The target is a DUF4292 domain-containing protein from a Myxococcales bacterium.

Target sequence: MRRLFAIGLVALSACLESPQSEVAYSAFATSDLASSFEANGIRVRLSRAEFAFGPAYFCAASSGSSALCKSALGEIVQVSRIDLLAPGPQALGTVKGFTGQVRSVSYDLGLHWFDTSFAVEPSSTAPEAHSMVFEGTLARVGEPEEGFRLVVDVVPQYHGQRAVPTAPAEAEIADERTKLTVALTPEAWLRQIDFDAVLRTAKRPIVLDTKSPAHDAVLVGLKVARPPEFRFSRL

Starting nanobody, numbered sequentially along the chain: QVQLVESGGGLVQPGGRLRLSCAASGFTSFFSGFQWYRQSPGTERELVAAILVAYDLTDYGDSVKGRFTISRDNAKTTVYLEMNSLKPEDTATYYCSAKRLMINYWGRGTQVTVSS

A model of the two together, with the target as the first chain:
């Protein structure tokens, strides 16, 4: 009897005593965006949809904590330009760091304010120095299409912080057979825009800049309604 | 353990030049950035120069722009600060810093003294 209970009670403390190892693994973005959709009786057709991602830092601190991450378990230091209309995964570069439990992420969208920078600066890979650029046409049903352009900036609020200071990201990183997928739902962000109001009130040509209600609507979509999702899988 | 060792400090006359070196060891796979800071007695540590590796981007404090250049040796984890047209107000302890995973690692510093 003592031998069976002793064997069955071997509590593996591996998760408490697992040694950290350096790892490097690939990161990709996916985009859920149709090139044409209808919102509130307005046909939206997209000819350009570009998105800047990075840098990003993966942390052991919970995203529900008020304390910001002090050190990361993984980082993507490059900024990538993503075509939101392209099919399939697009490279975001490499996550470099250590094995361990990731619980949150902080990231920029191509506009950064590092502690070593004296001002907010765009990455050279940010599309036209913006976080996002959209171009296309808008039409009421049965009416002619009108061209539009939209730019969106996701700006760091504080010196030395990321533009998105904390978001959920949950995984145990065991080895380099890990893949990160950042799932983007930009159609849900664009559907926050009141396109009827745009057609009624915008000057022509329709250029929706960072002061426009359309800009703020996309920020609500991205930050609150349908944030980027950070999914870890094994290869 | 990450270790940073500065060298190349010393005494120099106004208008002179020095080249500081910083050798980084302990983690050989990556650093995301390197910086030089300086501090004089009774003052706060100030950023002198920075290099962000992934962006190939350099930046400088206003008091040293045009006179100082930060660089790195990609074959080794060595960072340099080339200092030209040195002035008495450049007298300070110069610290190398390397960044990885949101943590700054610091060297012990090297003294630079500019006096006639």
């Amino acid at each position: 009897m003592r031998r069976l209970f002793a064997i069955g009670l071997v509590a593996l403390s591996a998760c408490l005593e697992s040694p950290q190892s350096e790892v490097a693994y690939s990161a990709f973005a996916t985009s859920d965006l149709a090139s044409s959709f209808e919102a509130n009786g307005i046909r939206v057709r997209l000819s350009r949809a570009e998105f800047a991602f990075g840098p990003a830092y993966f942390c052991a601190a919970s995203s529900g904590s008020s304390a910001l991450c002090k050190s990361a378990l993984g980082e993507i230091v490059q900024v990538s330009r993503i075509d939101l209309l392209a099919p399939g995964p697009q490279a975001l570069g490499t996550v470099k760091g250590f094995t361990g439990q990731v619980r949150s992420v902080s990231y920029d969208l191509g506009l950064h304010w590092f502690d070593t920078s004296f001002a907010v600066e765009p990455s050279s890979t940010a599309p036209e120095a913006h976080s996002m650029v959209f171009e296309g046409t808008l039409a009421r049903v049965g009416e002619p299409e009108e061209g539009f352009r939209l730019v969106v900036d996701v700006v760091p609020q504080y010196h030395g912080q990321r533009a998105v200071p904390t978001a959920p990201a949950e995984a145990e990183i065991a080895d380099e057979r890990t893949k990160l997928t950042v799932a983007l739902t930009p159609e849900a962000w664009l559907r926050q825009i009141d396109f009827d109001a745009v057609l009624r009130t915008a000057k022509r040509p329709i250029v929706l800049d960072t002061k426009s209600p359309a800009h703020d609507a996309v920020l609500v979509g991205l930050k609150v309604a349908r944030p980027p999702e950070f999914r870890f899988s094994r290869l | 353990q990450v270790q940073l060792v500065e060298s190349g400090g010393g005494l120099v006359q106004p208008g002179g030049r020095l080249r500081l070196s910083c050798a980084a060891s302990g983690f050989t796979s990556f650093f995301s950035g390197f910086q030089w800071y300086r501090q004089s007695p009774g003052t706060e540590r100030e950023l002198v120069a920075a290099i962000l590796v992934a962006y190939d981007l350099t930046d400088y404090g206003d008091s040293v722009k045009g006179r100082f250049t930060i660089s790195r040796d990609n074959a080794k984890t060595t960072v340099y600060l080339e200092m030209n047209s040195l002035k008495p107000e450049d007298t300070a302890t110069y610290y190398c810093s390397a960044k990885r995973l949101m943590i700054n690692y610091w060297g012990r510093g090297t003294q630079v003294t500019v006096s006639s």

Nothing here has been measured: all structures and outcomes are computed predictions.

## Variant 1: K99N

How would K99N change the binder's engagement with the target?

Prediction: It weakens engagement. In the starting design, our reference, Lys99 sits in the binder's CDR3 loop and forms a salt bridge with the target's Asp115. Asparagine is shorter and uncharged, and it finds no lasting contact. Losing the charge pair probably explains the drop, and Lys99 stays.

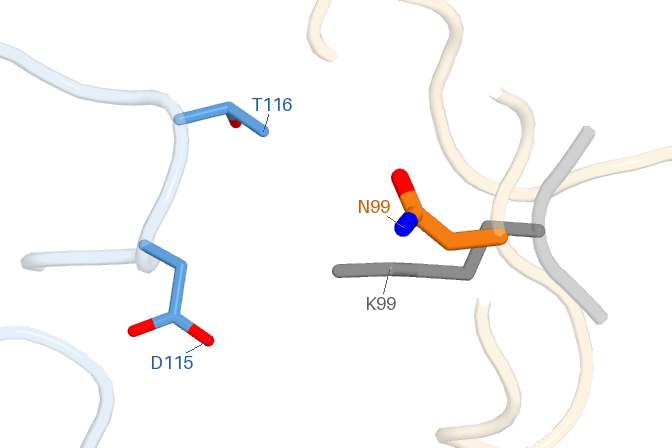
K99N beside Asp115 and Thr116, with the old side chain in gray, the new one in orange and target residues in blue. The close-ups each come from a single predicted structure, whose polar contacts are dashed; a bond that most other predictions lack is treated as absent in the text.

## Variant 2: Y55L+L101F

Were the binder to carry Y55L+L101F, how would it fare against the reference?

Prediction: Likely far worse. In the reference, Tyr55 of CDR2 rests against the target's Val79 and Phe114. Leu101 of CDR3 nestles among the target's Ala72, Gly74, Glu75, Gly97 and Phe98, while its backbone hydrogen-bonds to Ala72 and Glu75. The variant has no reliable modelled placement on the target, so its contacts cannot be read, and this pair alone cannot show which mutation is responsible.

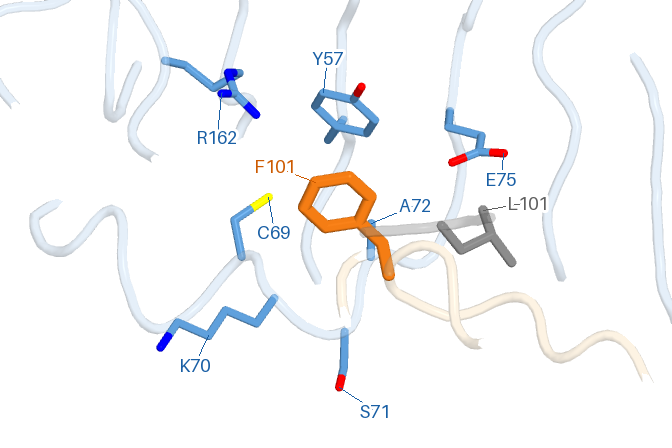
L101F with target residues including Tyr57, Ser71, Ala72 and Glu75.

## Variant 3: F27Q+M102L

Does the F27Q+M102L variant bind the target less or more avidly than the reference?

Prediction: About equally avidly. Position 27 in CDR1 makes no consistent target contact as either phenylalanine or glutamine. In CDR3, Leu102 keeps the contacts Met102 has with the target's Tyr57, Cys69, Ser71 and Ala72, and adds Lys70. The binder's Tyr55 also picks up the target's Pro55. Leucine seems a fair hydrophobic substitute for methionine, but the added contacts bring no clear gain, and the reference is unchanged.

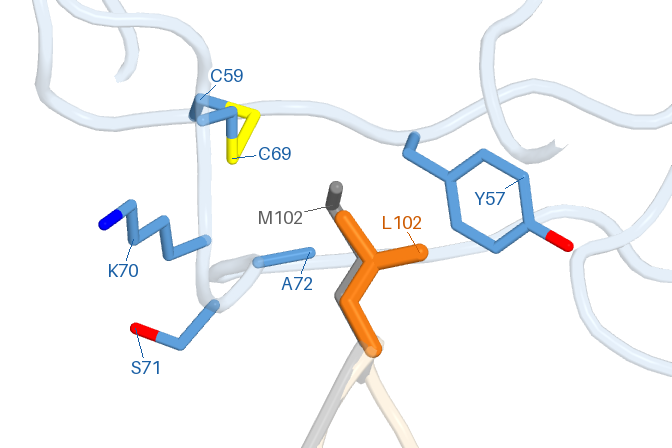
M102L among the target's Tyr57, Cys59, Cys69, Lys70, Ser71 and Ala72.

## Variant 4: R100F+M102G

What would R100F+M102G do to engagement with the target?

Prediction: It weakens engagement sharply. The reference's Arg100, in CDR3, forms a salt bridge with the target's Glu22, which phenylalanine cannot do. Glycine at 102 removes the side chain that lies against the target's Tyr57 and Cys69, and may loosen the loop. Either loss could matter, and the variant yields no trustworthy complex to inspect.

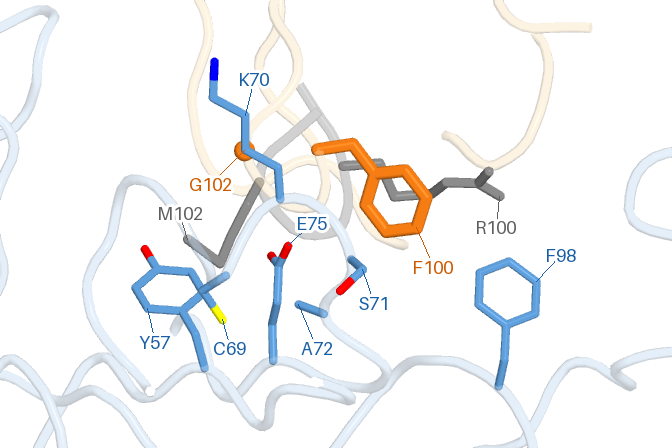
R100F+M102G with target residues including Tyr57, Cys69, Ala72 and Phe98.

## Variant 5: A50M

With A50M, how would the binder compare with the reference?

Prediction: Likely worse. The small Ala50 of CDR2 sits against the target's Thr116, whereas the longer methionine only grazes Thr116 and Ser117. The binder's Gln35 loses its contact with Thr116 and its Asp59 loses the target's Phe118, although its Phe30 gains the target's Gly97. With these neighbours, the extra bulk seems to disturb more packing than it supplies. Ala50 stays in the reference.

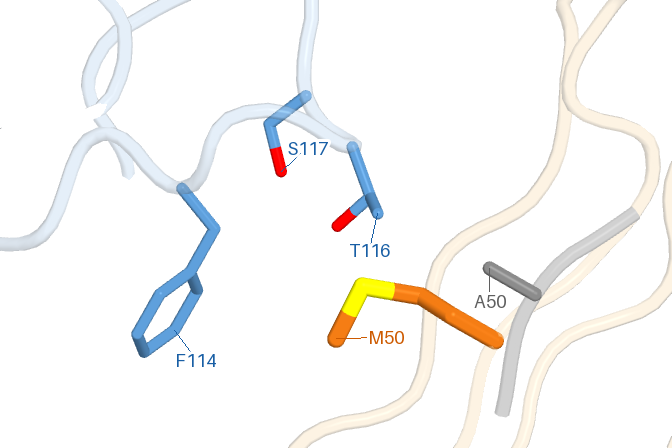
A50M next to the target's Phe114, Thr116 and Ser117.

## Variant 6: F30R+S32G+K99L

Is the F30R+S32G+K99L variant a less or more avid binder than the reference?

Prediction: Far less avid. In the reference's CDR1, Phe30 leans on the target's Lys96 and Ser32 on its Val77. The variant puts a positive charge near that lysine, removes the serine side chain and gives up the salt bridge from Lys99 to the target's Asp115. K99N already suggests a cost for that last change, but with no dependable binding position, the share of each mutation is unknown.

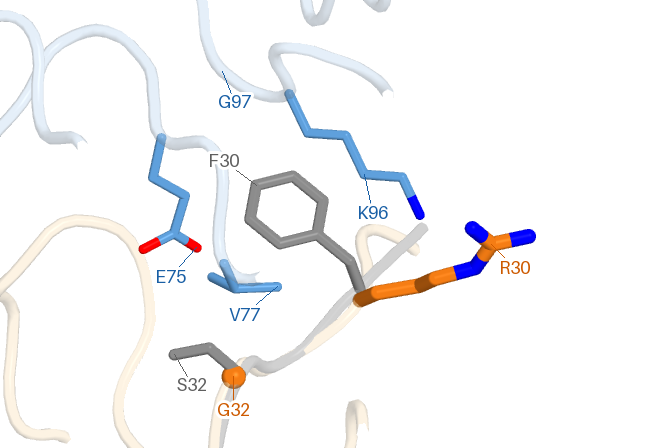
F30R+S32G laid onto the reference's pose, near the target's Glu75, Val77, Lys96 and Gly97.

## Variant 7: L101F

How would L101F alone affect the binder's engagement?

Prediction: It weakens engagement severely. The model no longer places the binder with any confidence. Leu101 normally fits against the target's Gly74, Gly97 and their neighbours, close enough to form its two backbone hydrogen bonds. A rigid aromatic ring is plausibly too large for that space and keeps the backbones apart. This mutation alone could account for variant 2, leaving the effect of Y55L open.

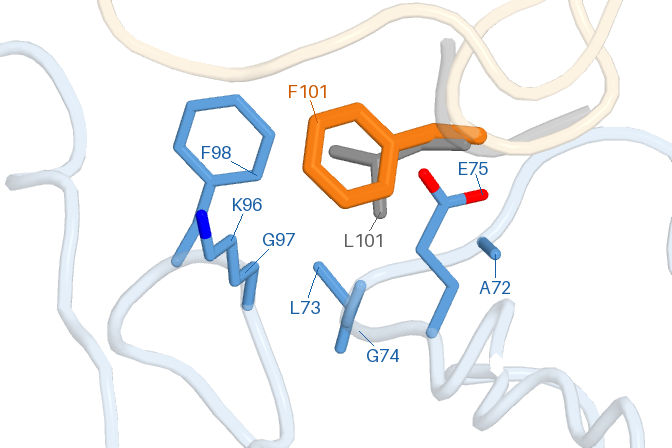
L101F beside the target's Ala72 to Glu75 and Lys96 to Phe98.

## Variant 8: S29N+S32N+M102I

How would a binder carrying S29N+S32N+M102I fare against the reference?

Prediction: Likely far worse. In the reference, Ser29 of CDR1 just brushes the target's Glu22, Ser32 contacts its Val77, and Met102 lies on the patch around its Tyr57. Asparagine might crowd Val77, and isoleucine, which branches closer to the backbone than methionine or leucine, might fit the patch poorly. Both ideas are conjecture, since the mutations come together and no credible complex emerges.

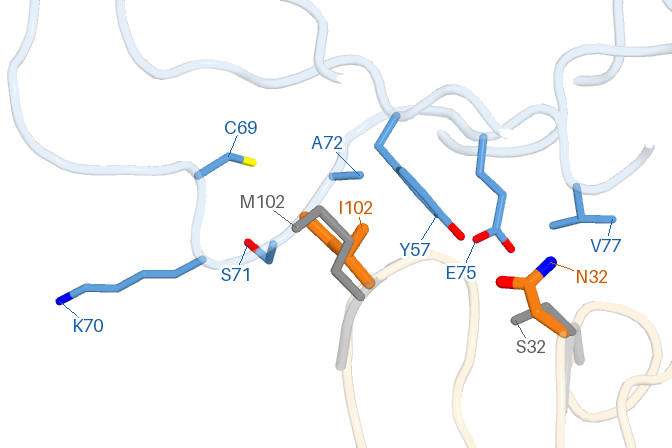
S32N+M102I laid onto the reference's pose, with target residues including Tyr57, Cys69, Ala72 and Val77.

## Variant 9: L52H+L101V

Would L52H+L101V make the binder less or more avid than the reference?

Prediction: Much less avid. Leu52 of CDR2 makes a hydrophobic contact with the target's Phe114, and histidine is more polar. Valine at 101 is shorter than leucine and may underfill the space by the target's Gly74 and Phe98. The variant's placement is too uncertain to check either idea, and neither mutation is isolated. The starting design remains the reference.

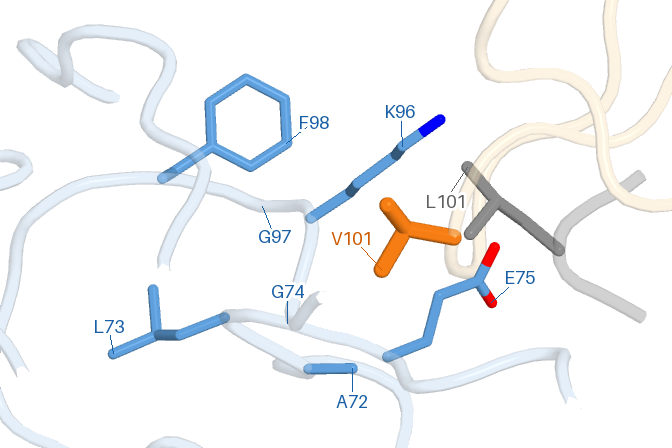
L101V with target residues including Ala72, Gly74, Glu75, Gly97 and Phe98.

## Variant 10: S29Y+Y55D+L57H

How would S29Y+Y55D+L57H change engagement with the target?

Prediction: It strengthens engagement. Tyr29 lies against the target's Glu22, which serine hardly reaches. In CDR2, Asp55 gives up the tyrosine's contacts with the target's Val79 and Phe114 and sits lightly by its Ser123 and Ser124. His57 hydrogen-bonds to the target's Glu121, where leucine only skims that residue and His112. The binder's Asp59 also trades its contact with Phe118 for a hydrogen bond to Ser117.

Polar side chains plausibly suit this acidic, serine-rich stretch of the target, though no single mutation can take the credit. All three carry forward as the new reference.

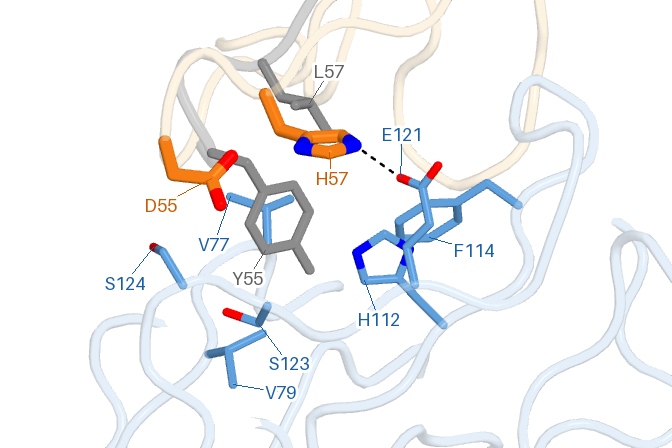
Y55D+L57H with target residues including Val79, Phe114, Glu121, Ser123 and Ser124.

## Variant 11: L101F

Were the updated reference to take on L101F, how would it fare?

Prediction: Likely far worse. Leu101 has the same packing and the same backbone bonds to the target's Ala72 and Glu75 as before, and phenylalanine again leaves the binder without a convincing placement. The changes in CDR1 and CDR2 do not compensate, which suggests a local problem of fit. Leu101 stays.

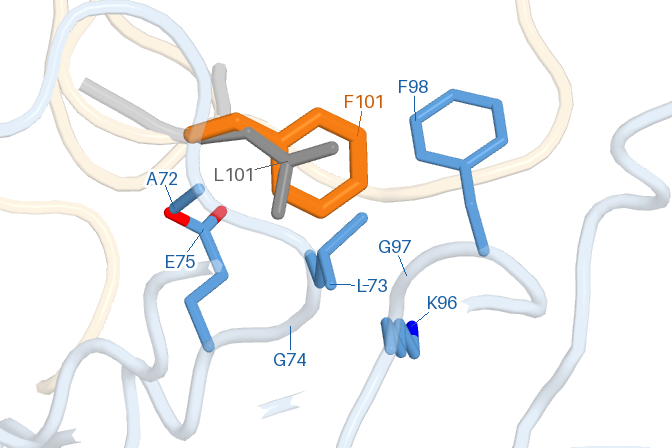
L101F with the target's Ala72, Leu73, Gly74, Glu75, Lys96, Gly97 and Phe98.

## Variant 12: A50M+N104L

Does the A50M+N104L variant bind less or more avidly than the reference?

Prediction: More avidly. Asn104 of CDR3 has no stable target contact, but Leu104 reaches the target's Thr116, whose methyl group offers a nonpolar surface. Met50 swaps alanine's contact with Thr116 for light touches along Thr116, Ser117 and Phe118. The binder's framework Leu47 gains Ser117, its Asp55 hydrogen-bonds to Ser124, and its Asp59 returns to Phe118. Two hydrogen bonds go, from the binder's Asp59 to Ser117 and from its Thr28 to Glu22.

A50M alone is unfavorable in the starting design, so it is tempting to credit Leu104. But the background has changed too, and N104L is never tested alone. Both mutations join the reference.

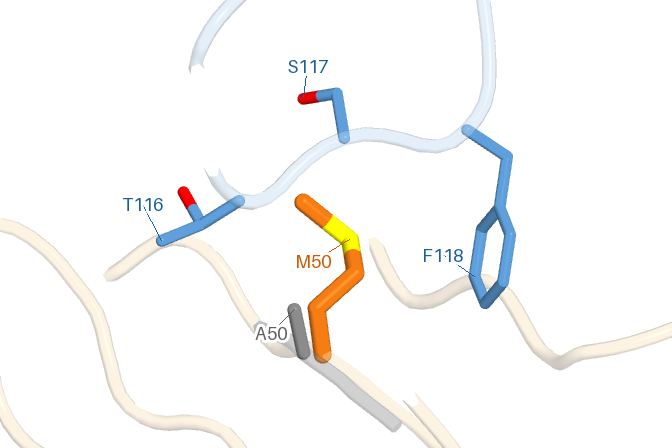
A50M alongside the target's Thr116, Ser117 and Phe118.

## Variant 13: S32E+L101F

What effect would S32E+L101F have on engagement?

Prediction: It weakens engagement greatly. Glutamate replaces the small Ser32 beside the target's nonpolar Val77, and phenylalanine again displaces the closely fitted Leu101. No reliable complex results. Since L101F does this by itself in both earlier backgrounds, the variant says little about S32E. Neither mutation is kept.

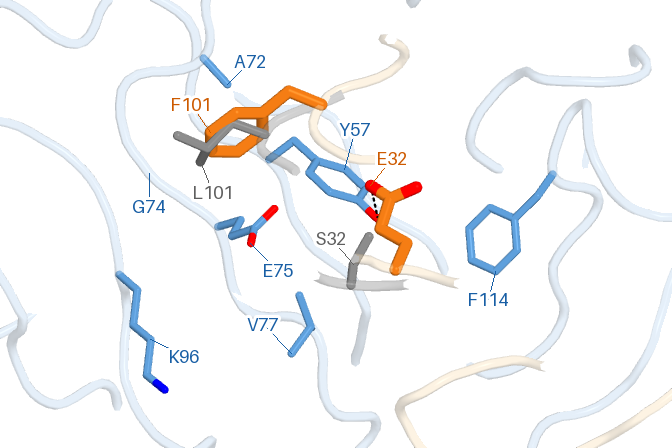
S32E+L101F with target residues including Ala72, Gly74, Glu75, Val77 and Lys96.

## Variant 14: F30Q

If the binder carried F30Q, how would it stand relative to the reference?

Prediction: Likely better. Phe30 rests on the target's Lys96, while Gln30 makes only glancing contact with it, so the contacts do not explain the gain. A neutral polar side chain may simply be more comfortable than a hydrophobic ring at this edge of the interface. The mutation is kept.

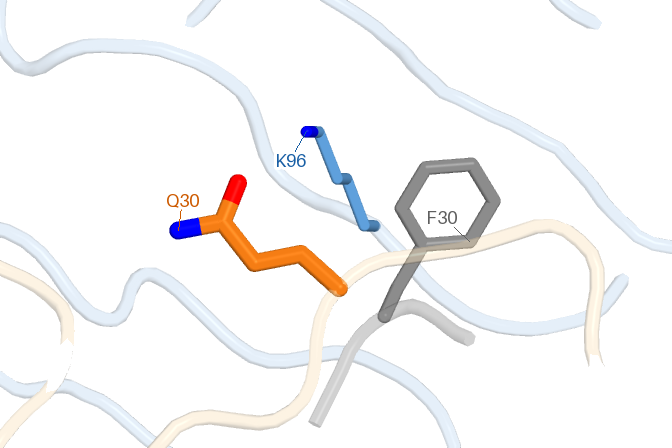
F30Q next to the target's Lys96.

## What the predictions favor

The best design overall is variant 14, which carries S29Y+F30Q+A50M+Y55D+L57H+N104L. It is predicted to bind far better than the starting nanobody, with a confidently modelled interface.

Its sequence: QVQLVESGGGLVQPGGRLRLSCAASGFTYQFSGFQWYRQSPGTERELVAMILVADDHTDYGDSVKGRFTISRDNAKTTVYLEMNSLKPEDTATYYCSAKRLMILYWGRGTQVTVSS

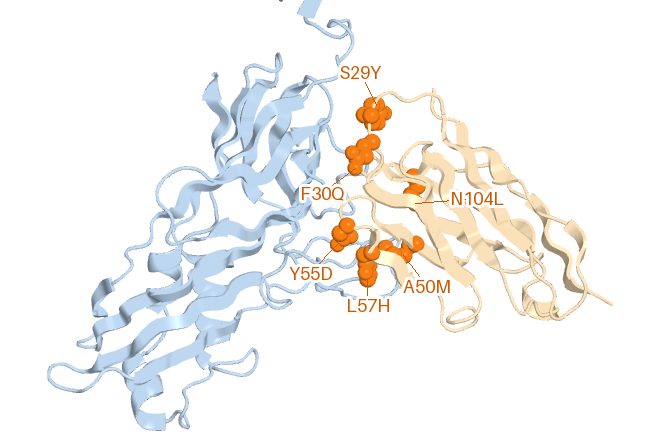
The whole final complex, with the target in pale blue, the binder in pale orange and the side chains that differ from the start as orange spheres.

The predictions favor a binder anchored by CDR3. Leu101 fits among the target's Gly74, Gly97 and Phe98 and hydrogen-bonds through its backbone to Ala72 and Glu75. Position 102 suits methionine or, apparently, leucine against the target's Tyr57 and Cys69, with Ile103 next door on Ser71. Position 99 favors a positive charge facing the target's Asp115.

The target's loop from Phe114 to Phe118 takes mostly hydrophobic partners: Leu52 on Phe114, Leu104 on Thr116, Met50 on Ser117, and Leu47 across Thr116 to Phe118. Farther along, the favored partners are polar, with His57 hydrogen-bonding to Glu121 and Asp55 to Ser124. In CDR1, Thr28 and Tyr29 meet the target's Glu22, Ser32 sits on its Val77, and glutamine is preferred to phenylalanine near its Lys96. Apart from Gln30, the retained mutations are supported only in combination.

Above all, the predictions argue against phenylalanine at 101. They also disfavor removing the charge at 99 and placing methionine at 50 with no other change. Valine at 101, glycine or isoleucine at 102, phenylalanine at 100, histidine at 52 and replacements for Ser32 deserve caution too, though each appears only alongside other mutations.